The binder covers a largely helical face of the target, dotted with acidic residues around small hydrophobic patches and flanked at one edge by a loop. The target is dynein light chain roadblock, a small subunit of the dynein motor complex, and the binder is a nanobody. Structures and binding changes alike are a computational model's predictions; nothing here is measured.

Target sequence: MSGYEAEETIKRIKSHKGVQAVLIVNNDGVPIYSSTSDEEFAIDHAALISQLAAKAKSTIRTLDPTNDMTFLRIRSKKHEIMIAPDKEYALIVIQNPNAGTDAEITELA

Starting nanobody: QVQLVESGGGLVQAEGSLRLSCLVSGDTSNANYMGWYRQAPGKQREFVARIFRSGGISYADSVRGRFTISKDNSKKTLYLQMGSLQPEDTAVYYCRLLAFESYWGQGTQVTVSS

Computed backbone of the complex, before any changes:
Amino acid sequence: MSGYEAEETIKRIKSHKGVQAVLIVNNDGVPIYSSTSDEEFAIDHAALISQLAAKAKSTIRTLDPTNDMTFLRIRSKKHEIMIAPDKEYALIVIQNPNAGTDAEITELA
Amino acid sequence: QVQLVESGGGLVQAEGSLRLSCLVSGDTSNANYMGWYRQAPGKQREFVARIFRSGGISYADSVRGRFTISKDNSKKTLYLQMGSLQPEDTAVYYCRLLAFESYWGQGTQVTVSS
Repeated sequence: MSGYEAEETIKRIKSHKGVQAVLIVNNDGVPIYSSTSDEEFAIDHAALISQLAAKAKSTIRTLDPTNDMTFLRIRSKKHEIMIAPDKEYALIVIQNPNAGTDAEITELA
Repeated sequence: QVQLVESGGGLVQAEGSLRLSCLVSGDTSNANYMGWYRQAPGKQREFVARIFRSGGISYADSVRGRFTISKDNSKKTLYLQMGSLQPEDTAVYYCRLLAFESYWGQGTQVTVSS
């Protein structure tokens, strides 16, 4: 994802009601972009969600080696967290439950 | 399970130095980062320094230039070299390892007298 495409995608996602944070993470799960100034929030979410996504991807591949995970969504009492991996990066969105941004996140994957 | 044991704390005069150690046991293959946090009496625990799996390092602004984080993978030990210590650095220092779960040590007390 180019710098221009990433910036425009982030602007569009941030405009959705209920979006609390948008993160872009590298292959090590380190945030290279965060829409929030809360650094500890960004770092811990990036690390943990990326690690969970990697395990989920491995699980899907184990169940069916010809398959590949493209999108993971986690709904909890207070949040909905989505991660869409790309080649060199991953996009993480944290939002209020059922905020309606999942369709655009899925298209970006 | 991962276990973390801090050591190296103590009483030191202002402008002095200390080196903290954090001995790590257990499986650390999934660690995302290790770091140091501190908690002064009556305050919330705060970030001090971290080192990511990639080797990237970050510091809190209040310690940048005075503290150095490092690790020795062969000894499974994380270090915090603290220089130019001030009374405001007085706190219990905790080692953290973040993997699938967050692991914390029991802490080591650092007291800097004026």

Numbering is sequential along each chain, not an antibody scheme. In the starting complex, the binder's Arg50 and Arg96 form salt bridges with the target's Glu40 and Asp44. Binder Phe52 covers target Val30 and Ile43, Leu98 sits against Asp44 and Leu48, and Phe100 lies over Gln51 and Lys55. Each variant is compared with the parent, the best design so far, and replaces it only if predicted to bind better.

### Variant 1: Y33L + F52W + E101I

Y33L acts in CDR1, where Tyr33 packs on the target's Ile43 and hydrogen-bonds to Asp44. F52W enlarges a CDR2 aromatic resting on target Val30 and Ile43. E101I replaces a CDR3 acid with no steady target contact.

Binding affinity following Y33L + F52W + E101I is predicted to turn out far lower, so the parent stays. The model finds no binding pose it trusts, leaving the new contacts unreadable. Losing the tyrosine's polar group may contribute, but the three mutations cannot be separated.

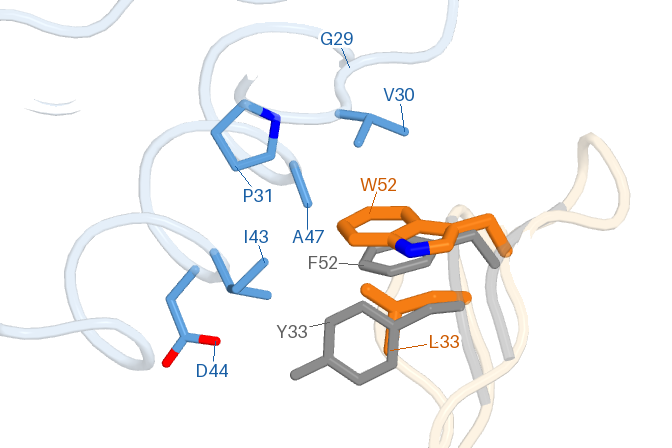
Close-up of F52W and Y33L, with old side chains gray, new ones orange and target residues Val30, Ile43, Asp44 and Ala47 among those in blue. Only one of the repeated predictions is pictured each time, with dashes for its possible hydrogen bonds; a bond that most other predictions lack is treated as absent in the text.

### Variant 2: F52W + L98Y + S102I

F52W again alters the CDR2 contact with the target's Val30 and Ile43. In CDR3, L98Y replaces a leucine packed on target Asp44 and Leu48, while S102I puts a hydrophobic side chain where the serine has no steady contact.

I'd call F52W + L98Y + S102I a clear loser for binding the target, as far as the model predicts. The parent is kept. No reliable placement emerges for the new side chains. All three mutations add bulk, which may be hard to accommodate at once, though that is only an inference.

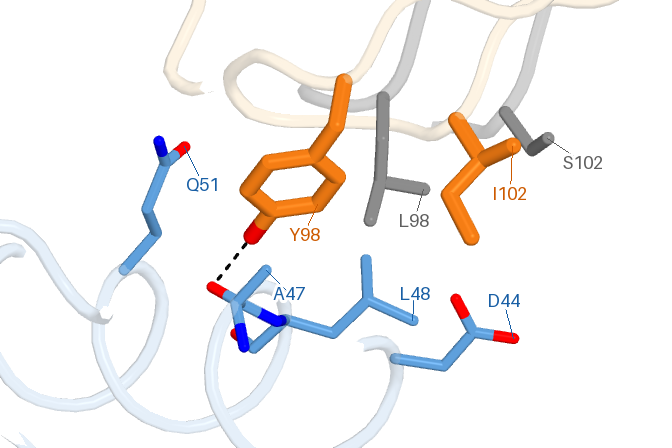
Close-up of L98Y and S102I beside target residues Asp44, Ala47, Leu48 and Gln51.

### Variant 3: G56N + L98Y + S102I

G56N adds a polar side chain in CDR2, where Gly56 makes no steady target contact. L98Y and S102I return: Leu98 packs on the target's Asp44 and Leu48, and Ser102 touches nothing consistently.

For the binder in complex with the target, the G56N + L98Y + S102I variant is predicted to be a strongly affinity-reducing change. The parent is unchanged. The modelled complex is too uncertain to show what the asparagine, tyrosine or isoleucine does, and the parent's contacts alone do not explain so large a loss.

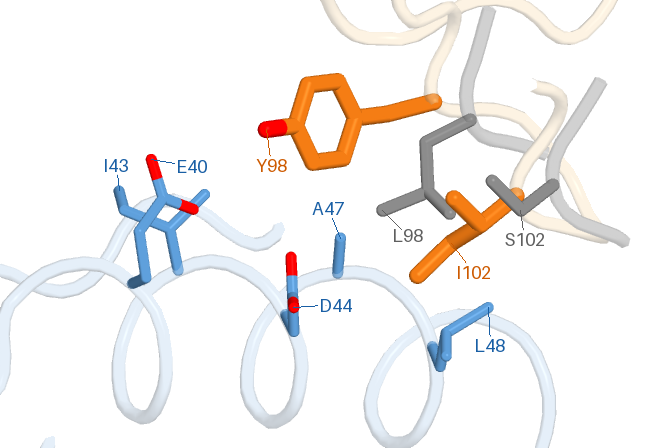
Close-up of L98Y and S102I near target residues Glu40, Ile43, Asp44, Ala47 and Leu48.

### Variant 4: F52W + L98Y + E101I

This variant joins F52W, at the aromatic covering target Val30 and Ile43, to L98Y, at the leucine against target Asp44 and Leu48. E101I again removes a negative charge from a CDR3 position without steady contact.

Binding affinity following F52W + L98Y + E101I is expected to be far lower, and the parent carries on. The pose is not dependable enough to assign new contacts. Added bulk at positions 52 and 98 may disturb the fit, but no mutation is tested alone.

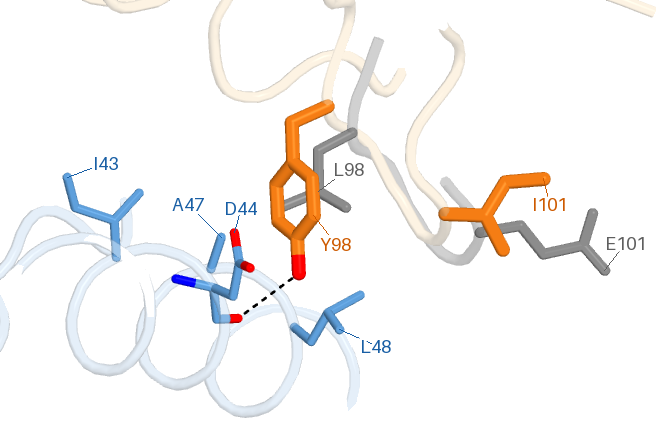
Close-up of L98Y and E101I with target residues Ile43, Asp44, Ala47 and Leu48.

### Variant 5: R50K + F52V + A99Y

R50K changes the CDR2 arginine that forms a salt bridge with the target's Glu40 and packs on Ile43. F52V shrinks the neighboring aromatic over target Val30 and Ile43. A99Y enlarges a CDR3 alanine that only grazes target Leu48 and Gln51.

I'd call R50K + F52V + A99Y a heavy loser for binding the target in this prediction; the parent remains. The computed interface loses its definition. Lysine keeps the positive charge, so charge loss is not the explanation; less hydrophobic cover from valine is one possible factor.

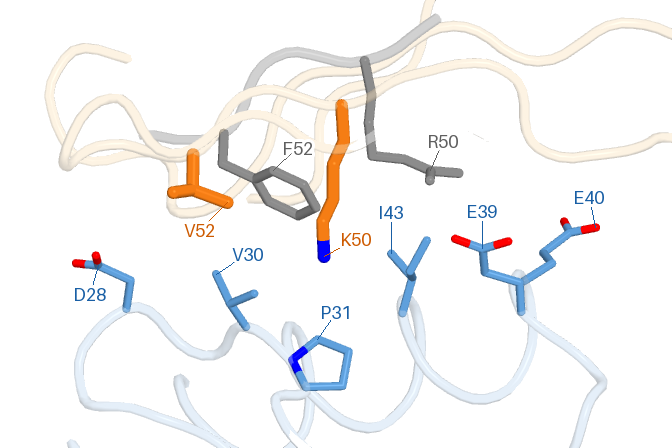
Close-up of R50K and F52V around target residues Asp28, Val30, Pro31, Glu39, Glu40 and Ile43.

### Variant 6: N30S + R50G + R96L

In CDR1, N30S alters a residue whose backbone hydrogen-bonds to the target's Gln51. R50G removes the side chain paired with target Glu40 and packed on Ile43. R96L replaces the CDR3 arginine that forms a salt bridge with target Asp44.

For the binder in complex with the target, the N30S + R50G + R96L variant is a strongly affinity-reducing change by prediction. The parent stays in place. No trustworthy arrangement replaces the old one. Removing two positive charges facing acidic residues plausibly costs binding, though N30S changes too.

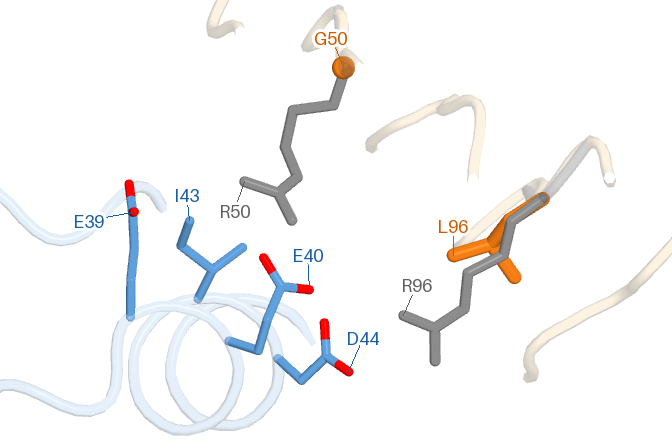
Close-up of R50G and R96L laid onto the parent's pose, with target residues Glu39, Glu40, Ile43 and Asp44.

### Variant 7: N30S + Y33G + R96K

N30S returns at the residue whose backbone bonds to target Gln51. Y33G strips away the ring and hydroxyl that meet target Ile43 and Asp44. R96K exchanges one positively charged side chain for another opposite target Asp44.

Binding affinity following N30S + Y33G + R96K is predicted to come out far lower, leaving the parent as it was. The model cannot settle on an interface. Glycine has no side chain to replace tyrosine's contacts, a likely but unisolated contribution.

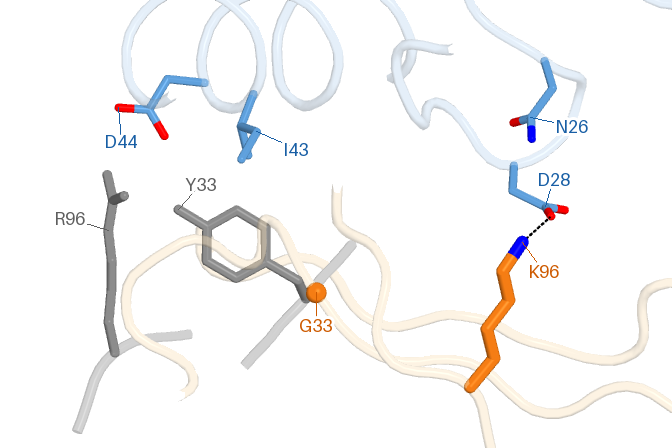
Close-up of Y33G and R96K with target residues Asn26, Asp28, Ile43 and Asp44.

### Variant 8: N30T + A99F + F100S

N30T changes the CDR1 residue whose backbone reaches target Gln51. A99F adds a large aromatic where alanine lightly touches target Leu48 and Gln51. F100S removes the adjacent ring, which packs on target Gln51 and Lys55; the backbone at 100 also hydrogen-bonds to Gln51.

I'd call N30T + A99F + F100S a loser for binding the target, again on predicted grounds, and the parent holds. The new contacts are unresolved. Small, polar serine cannot supply phenylalanine's broad hydrophobic surface, which may explain part of the loss.

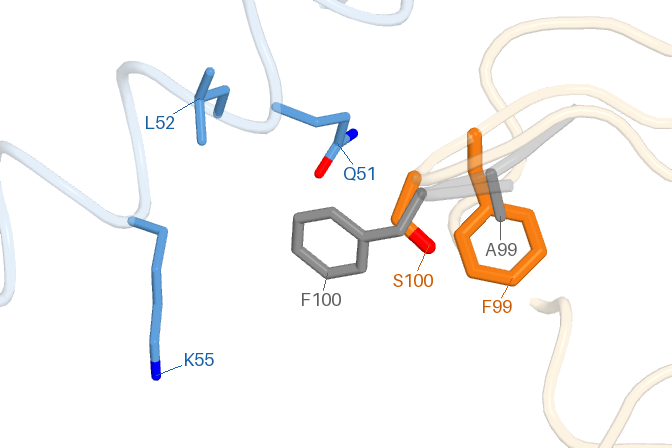
Close-up of F100S and A99F near target residues Gln51, Leu52 and Lys55.

### Variant 9: F52G + R96A + A99V

F52G removes the ring over target Val30 and Ile43. R96A takes away the charged partner of target Asp44. A99V modestly enlarges the alanine near target Leu48 and Gln51.

For the binder in complex with the target, the F52G + R96A + A99V variant is modelled as a strongly affinity-reducing change, so the parent is retained. The predicted pose is not secure. Losing an aromatic contact and a positive charge together offers a reasonable explanation, but not a way to divide the effect.

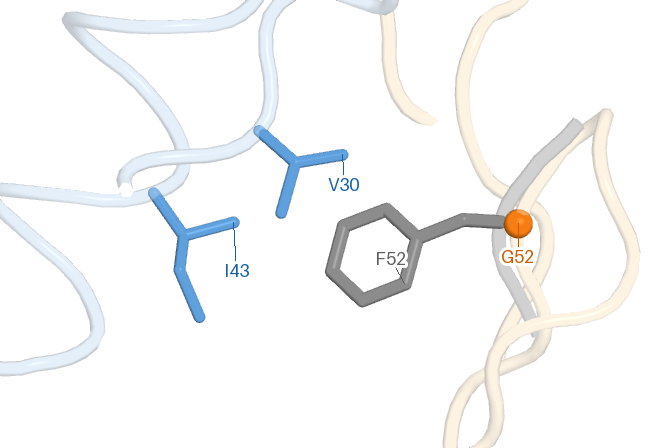
Close-up of F52G laid onto the parent's pose, with target residues Val30 and Ile43.

### Variant 10: A31V + Y33L + L98Y

A31V enlarges a CDR1 residue without steady contact. Y33L replaces the tyrosine that packs on target Ile43 and hydrogen-bonds to Asp44. L98Y puts an aromatic with a hydroxyl where leucine packs on target Asp44 and Leu48.

Binding affinity following A31V + Y33L + L98Y is predicted to be higher, and all three mutations pass into the new parent. Tyr98 now packs on target Ile43, Asp44, Ala47 and Leu48 and hydrogen-bonds to Asp44, while Leu33 makes only light contact with Ile43 and Ala47. Binder Arg50 also gains a salt bridge with target Glu39. Tyr98 seems to take over the polar contact that Tyr33 gives up, though the gain belongs to the set.

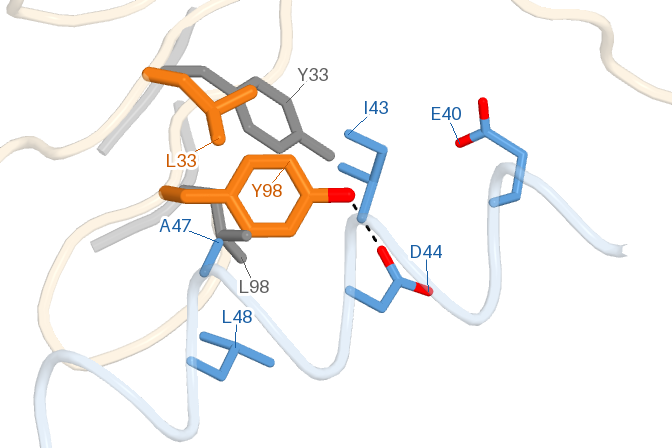
Close-up of L98Y and Y33L with target residues Glu40, Ile43, Asp44, Ala47 and Leu48.

### Variant 11: Y98Q + A99S + F100Y

Y98Q replaces the new tyrosine, which spans target Ile43, Asp44, Ala47 and Leu48. A99S adds a hydroxyl beside target Leu48 and Gln51. F100Y adds one to the ring now packed on target Leu52.

I'd call Y98Q + A99S + F100Y a pronounced loser for binding the target, according to the prediction; the parent does not change. Its replacement contacts cannot be assigned. Glutamine is polar but lacks an aromatic ring, so poorer packing at 98 is a plausible contribution.

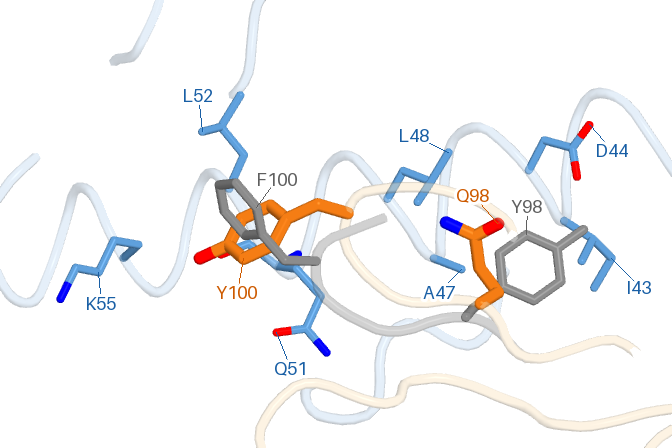
Close-up of Y98Q and F100Y laid onto the parent's pose, with target residues Asp44, Leu48, Gln51, Leu52 and Lys55 among those drawn.

### Variant 12: N32Y + F52L + Y98L

N32Y replaces a CDR1 side chain that hydrogen-bonds to the backbone of target Ala47 and packs on Gln51. F52L removes the ring over target Val30 and Ile43. Y98L restores the starting leucine at the tyrosine contacting target Asp44 and its neighbors.

For the binder in complex with the target, the N32Y + F52L + Y98L variant is predicted to be a strongly affinity-reducing change, and the parent persists. The side chains have no dependable modelled positions. Leucine at 98 cannot keep tyrosine's polar contact, one likely cost among three changes.

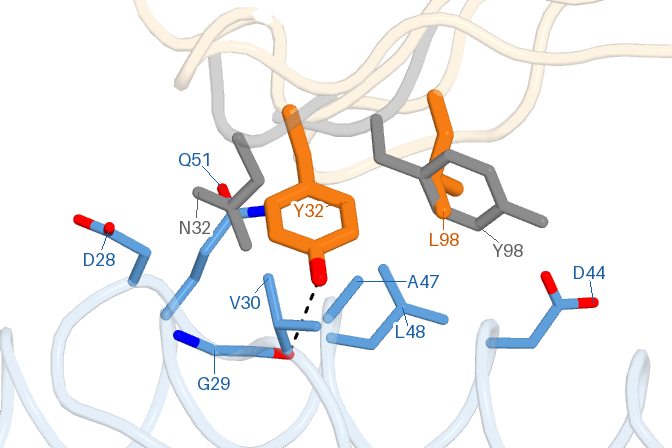
Close-up of N32Y and Y98L with target residues Val30, Asp44, Ala47, Leu48 and Gln51 among those drawn.

### Variant 13: N32Y + F52W + S54P

N32Y again alters the asparagine at target Ala47 and Gln51. F52W enlarges the ring at target Val30 and Ile43. S54P changes a CDR2 serine that lightly touches target Asp28.

Binding affinity following N32Y + F52W + S54P is expected to fall far below the parent's, so nothing is carried forward. The complex is not confidently resolved. Replacing the compact, polar Asn32 with a bulky ring may disrupt its contacts, although the other mutations could matter as much.

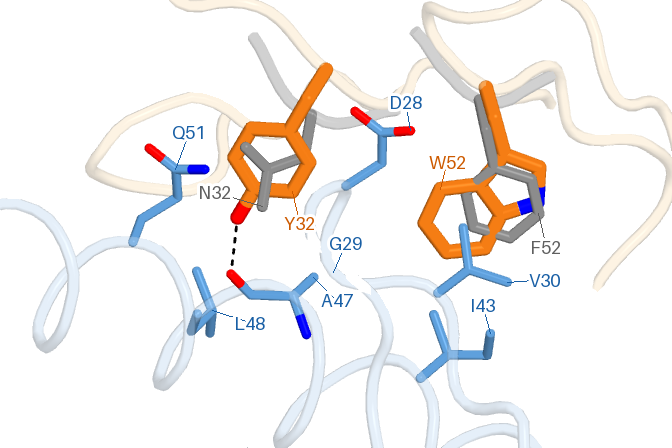
Close-up of N32Y and F52W with target residues Val30, Ile43, Ala47, Leu48 and Gln51 among those drawn.

### Variant 14: F52L + Y98H + S102V

F52L trades the aromatic at target Val30 and Ile43 for a smaller hydrophobic side chain. Y98H substitutes a smaller, polar ring at target Ile43, Asp44, Ala47 and Leu48. S102V adds hydrophobic bulk beside target Leu48.

I'd call F52L + Y98H + S102V a severe loser for binding the target, if the prediction holds. The parent survives intact. Where the new groups would sit remains unclear. Reduced aromatic surface at both 52 and 98 may weaken packing, but the variant does not isolate either position.

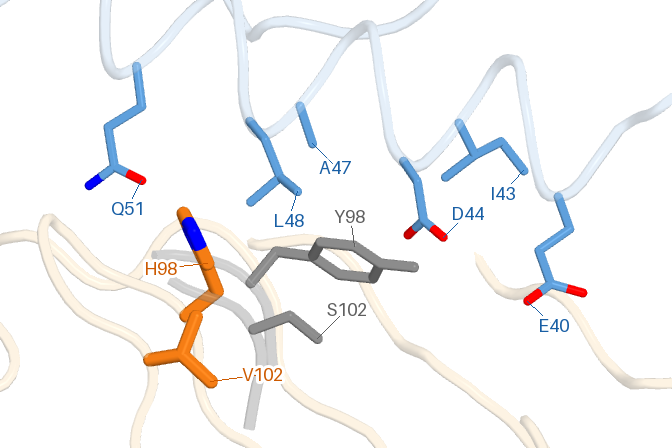
Close-up of Y98H and S102V near target residues Glu40, Ile43, Asp44, Ala47, Leu48 and Gln51.

### Variant 15: N30W + N32T

N30W places a large aromatic at the CDR1 position whose backbone hydrogen-bonds to target Gln51. N32T shortens the side chain that bonds to the backbone of target Ala47 and packs on Gln51.

For the binder in complex with the target, the N30W + N32T variant is computed to be a strongly affinity-reducing change; the parent stands. No firm set of contacts takes shape. Threonine lacks asparagine's amide group, so it may not reproduce the contacts at 32, while tryptophan's bulk remains a second possible problem.

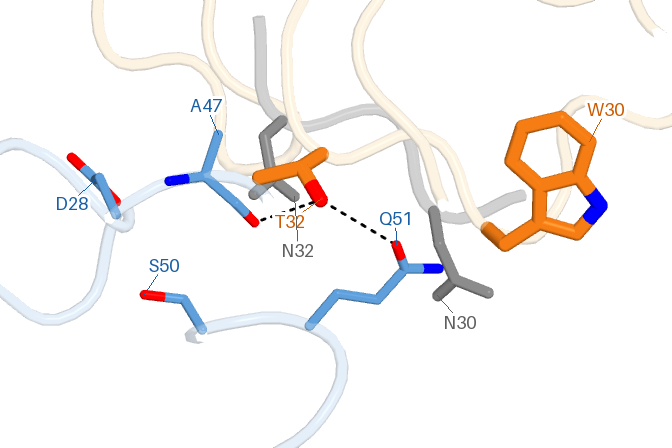
Close-up of N32T and N30W with target residues Asp28, Ala47, Ser50 and Gln51.

### Variant 16: R50H + Y98W + E101T

R50H replaces the arginine that forms salt bridges with target Glu39 and Glu40 and packs on Ile43. Y98W enlarges the aromatic that hydrogen-bonds to target Asp44. E101T removes a negative charge near target Leu48.

Binding affinity following R50H + Y98W + E101T is predicted to be much lower, and the parent goes on unchanged. The binding arrangement is not reliable enough to interpret. Histidine usually carries less positive charge than arginine near neutral pH, so weaker pairing with the two glutamates is a possible contribution.

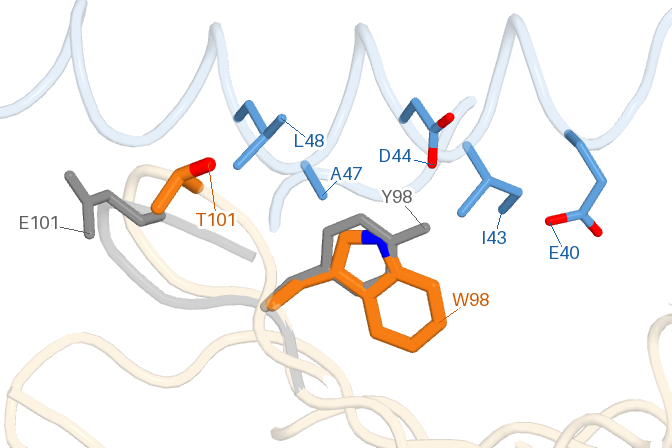
Close-up of Y98W and E101T laid onto the parent's pose, with target residues Glu40, Ile43, Asp44, Ala47 and Leu48.

### Variant 17: R53T + F100Y + E101I

R53T removes a positive charge in CDR2, where Arg53 has no steady target contact. F100Y adds a hydroxyl to the ring packed on target Leu52. E101I replaces an acid that only skims target Leu48.

I'd call R53T + F100Y + E101I a marked loser for binding the target, in the model's estimate, and the parent keeps its place. This time the contacts are visible: Tyr100 packs on target Gln51 and Lys55 instead of Leu52, Ile101 still skims Leu48, and Tyr98 loses its packing on Ile43. These shifts do not fully explain so large a drop.

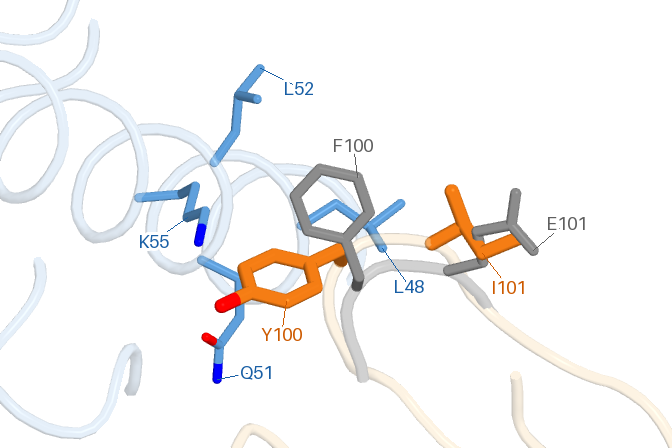
Close-up of F100Y and E101I with target residues Leu48, Gln51, Leu52 and Lys55.

### Variant 18: F52W + A99N

F52W enlarges the CDR2 aromatic that packs on target Val30 and Ile43. A99N gives CDR3 a polar side chain where alanine lightly touches target Leu48 and Gln51.

For the binder in complex with the target, the F52W + A99N variant is predicted to be an affinity-enhancing change, and both mutations enter the parent. Trp52 keeps the packing on Val30 and Ile43, while Asn99 lightly touches Gln51. Binder Arg96 gains a salt bridge with target Glu40, and the backbone of Phe100 hydrogen-bonds to Gln51. The added charge pairing may help offset the lost packing of Tyr98 on Ile43 and Phe100 on Leu52.

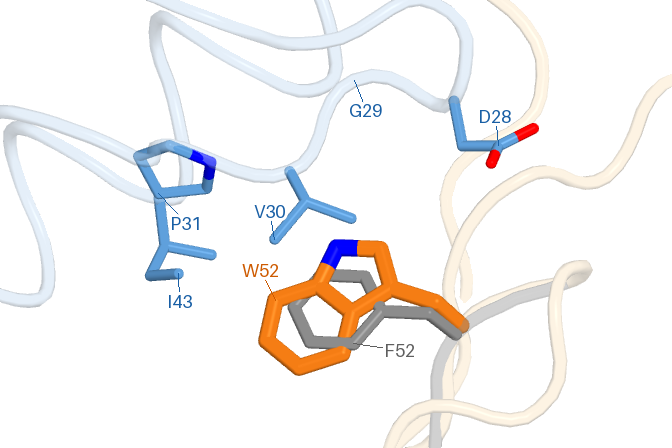
Close-up of F52W against target residues Asp28, Gly29, Val30, Pro31 and Ile43.

### Variant 19: S54N + E101I + S102I

S54N enlarges a polar CDR2 side chain packed on target Asp28. E101I and S102I place two hydrophobic residues in CDR3, where both original side chains only brush target Leu48.

Binding affinity following S54N + E101I + S102I is predicted to be higher, so all three mutations join the parent. Asn54 still packs on Asp28, Ile101 still touches Leu48 lightly, and Ile102 now packs firmly on Leu48. Binder Asn32 and Leu33 also pack on target Ala47. Hydrophobic contact between Ile102 and Leu48 is a plausible source of gain, but the mutations are not separated.

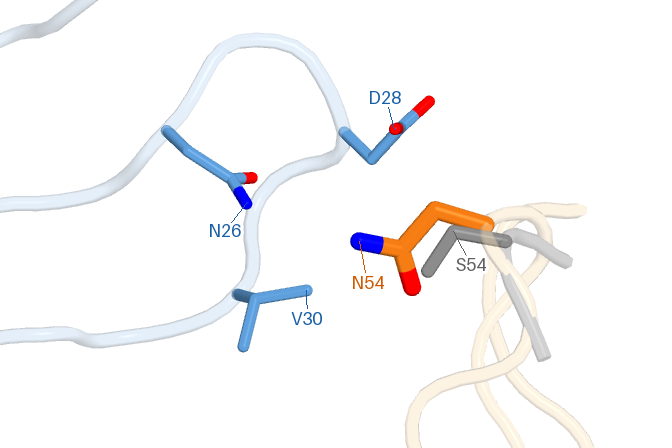
Close-up of S54N with target residues Asn26, Asp28 and Val30.

### The final design

The last variant is the overall best, predicted to bind far better than the starting nanobody. It carries A31V + Y33L + F52W + S54N + L98Y + A99N + E101I + S102I.

Final nanobody: QVQLVESGGGLVQAEGSLRLSCLVSGDTSNVNLMGWYRQAPGKQREFVARIWRNGGISYADSVRGRFTISKDNSKKTLYLQMGSLQPEDTAVYYCRLYNFIIYWGQGTQVTVSS

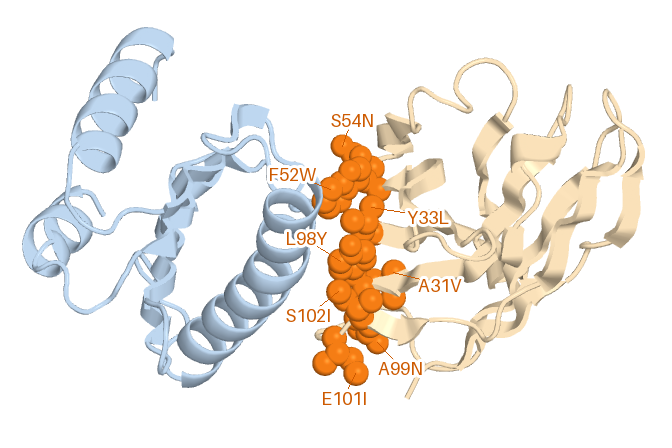
The whole final complex, with the target pale blue, the binder pale orange and side chains that differ from the start shown as orange spheres.

### What this target wants from a binder

The predictions favor positive charge facing the target's acidic helix. In the final model, binder Arg50 pairs with Glu39 and Glu40, and Arg96 with Glu40 and Asp44. Every replacement tried at either position accompanies a large predicted loss, including lysine, so keeping arginine is the cautious choice, though none was tested alone.

At position 98, the best design uses tyrosine, which combines packing on Asp44, Ala47 and Leu48 with a hydrogen bond to Asp44. Its earlier failures in other combinations show that tyrosine is not sufficient by itself. At 52, tryptophan covers Val30, Pro31 and Ile43, yet it too succeeds only in some company. Smaller hydrophobic residues or glycine there appear only in losing sets.

Asn30 and Asn32 are best left alone on this evidence: Asn30 offers a backbone bond to Gln51, while the side chain of Asn32 reaches Ala47 and Gln51. Phe100 is also worth keeping, since serine and tyrosine there both accompany losses. Near Leu48, isoleucine at 102 is favored in the final setting, despite failing in earlier sets. Leucine at 33 likewise depends on its partners.

What to avoid, then, is giving up the arginines or the broad aromatic contacts, or judging a side chain apart from its surroundings. The predictions favor matching charge to the acidic residues and hydrophobic surface to the exposed patches, then testing each mutation singly to learn which ones matter.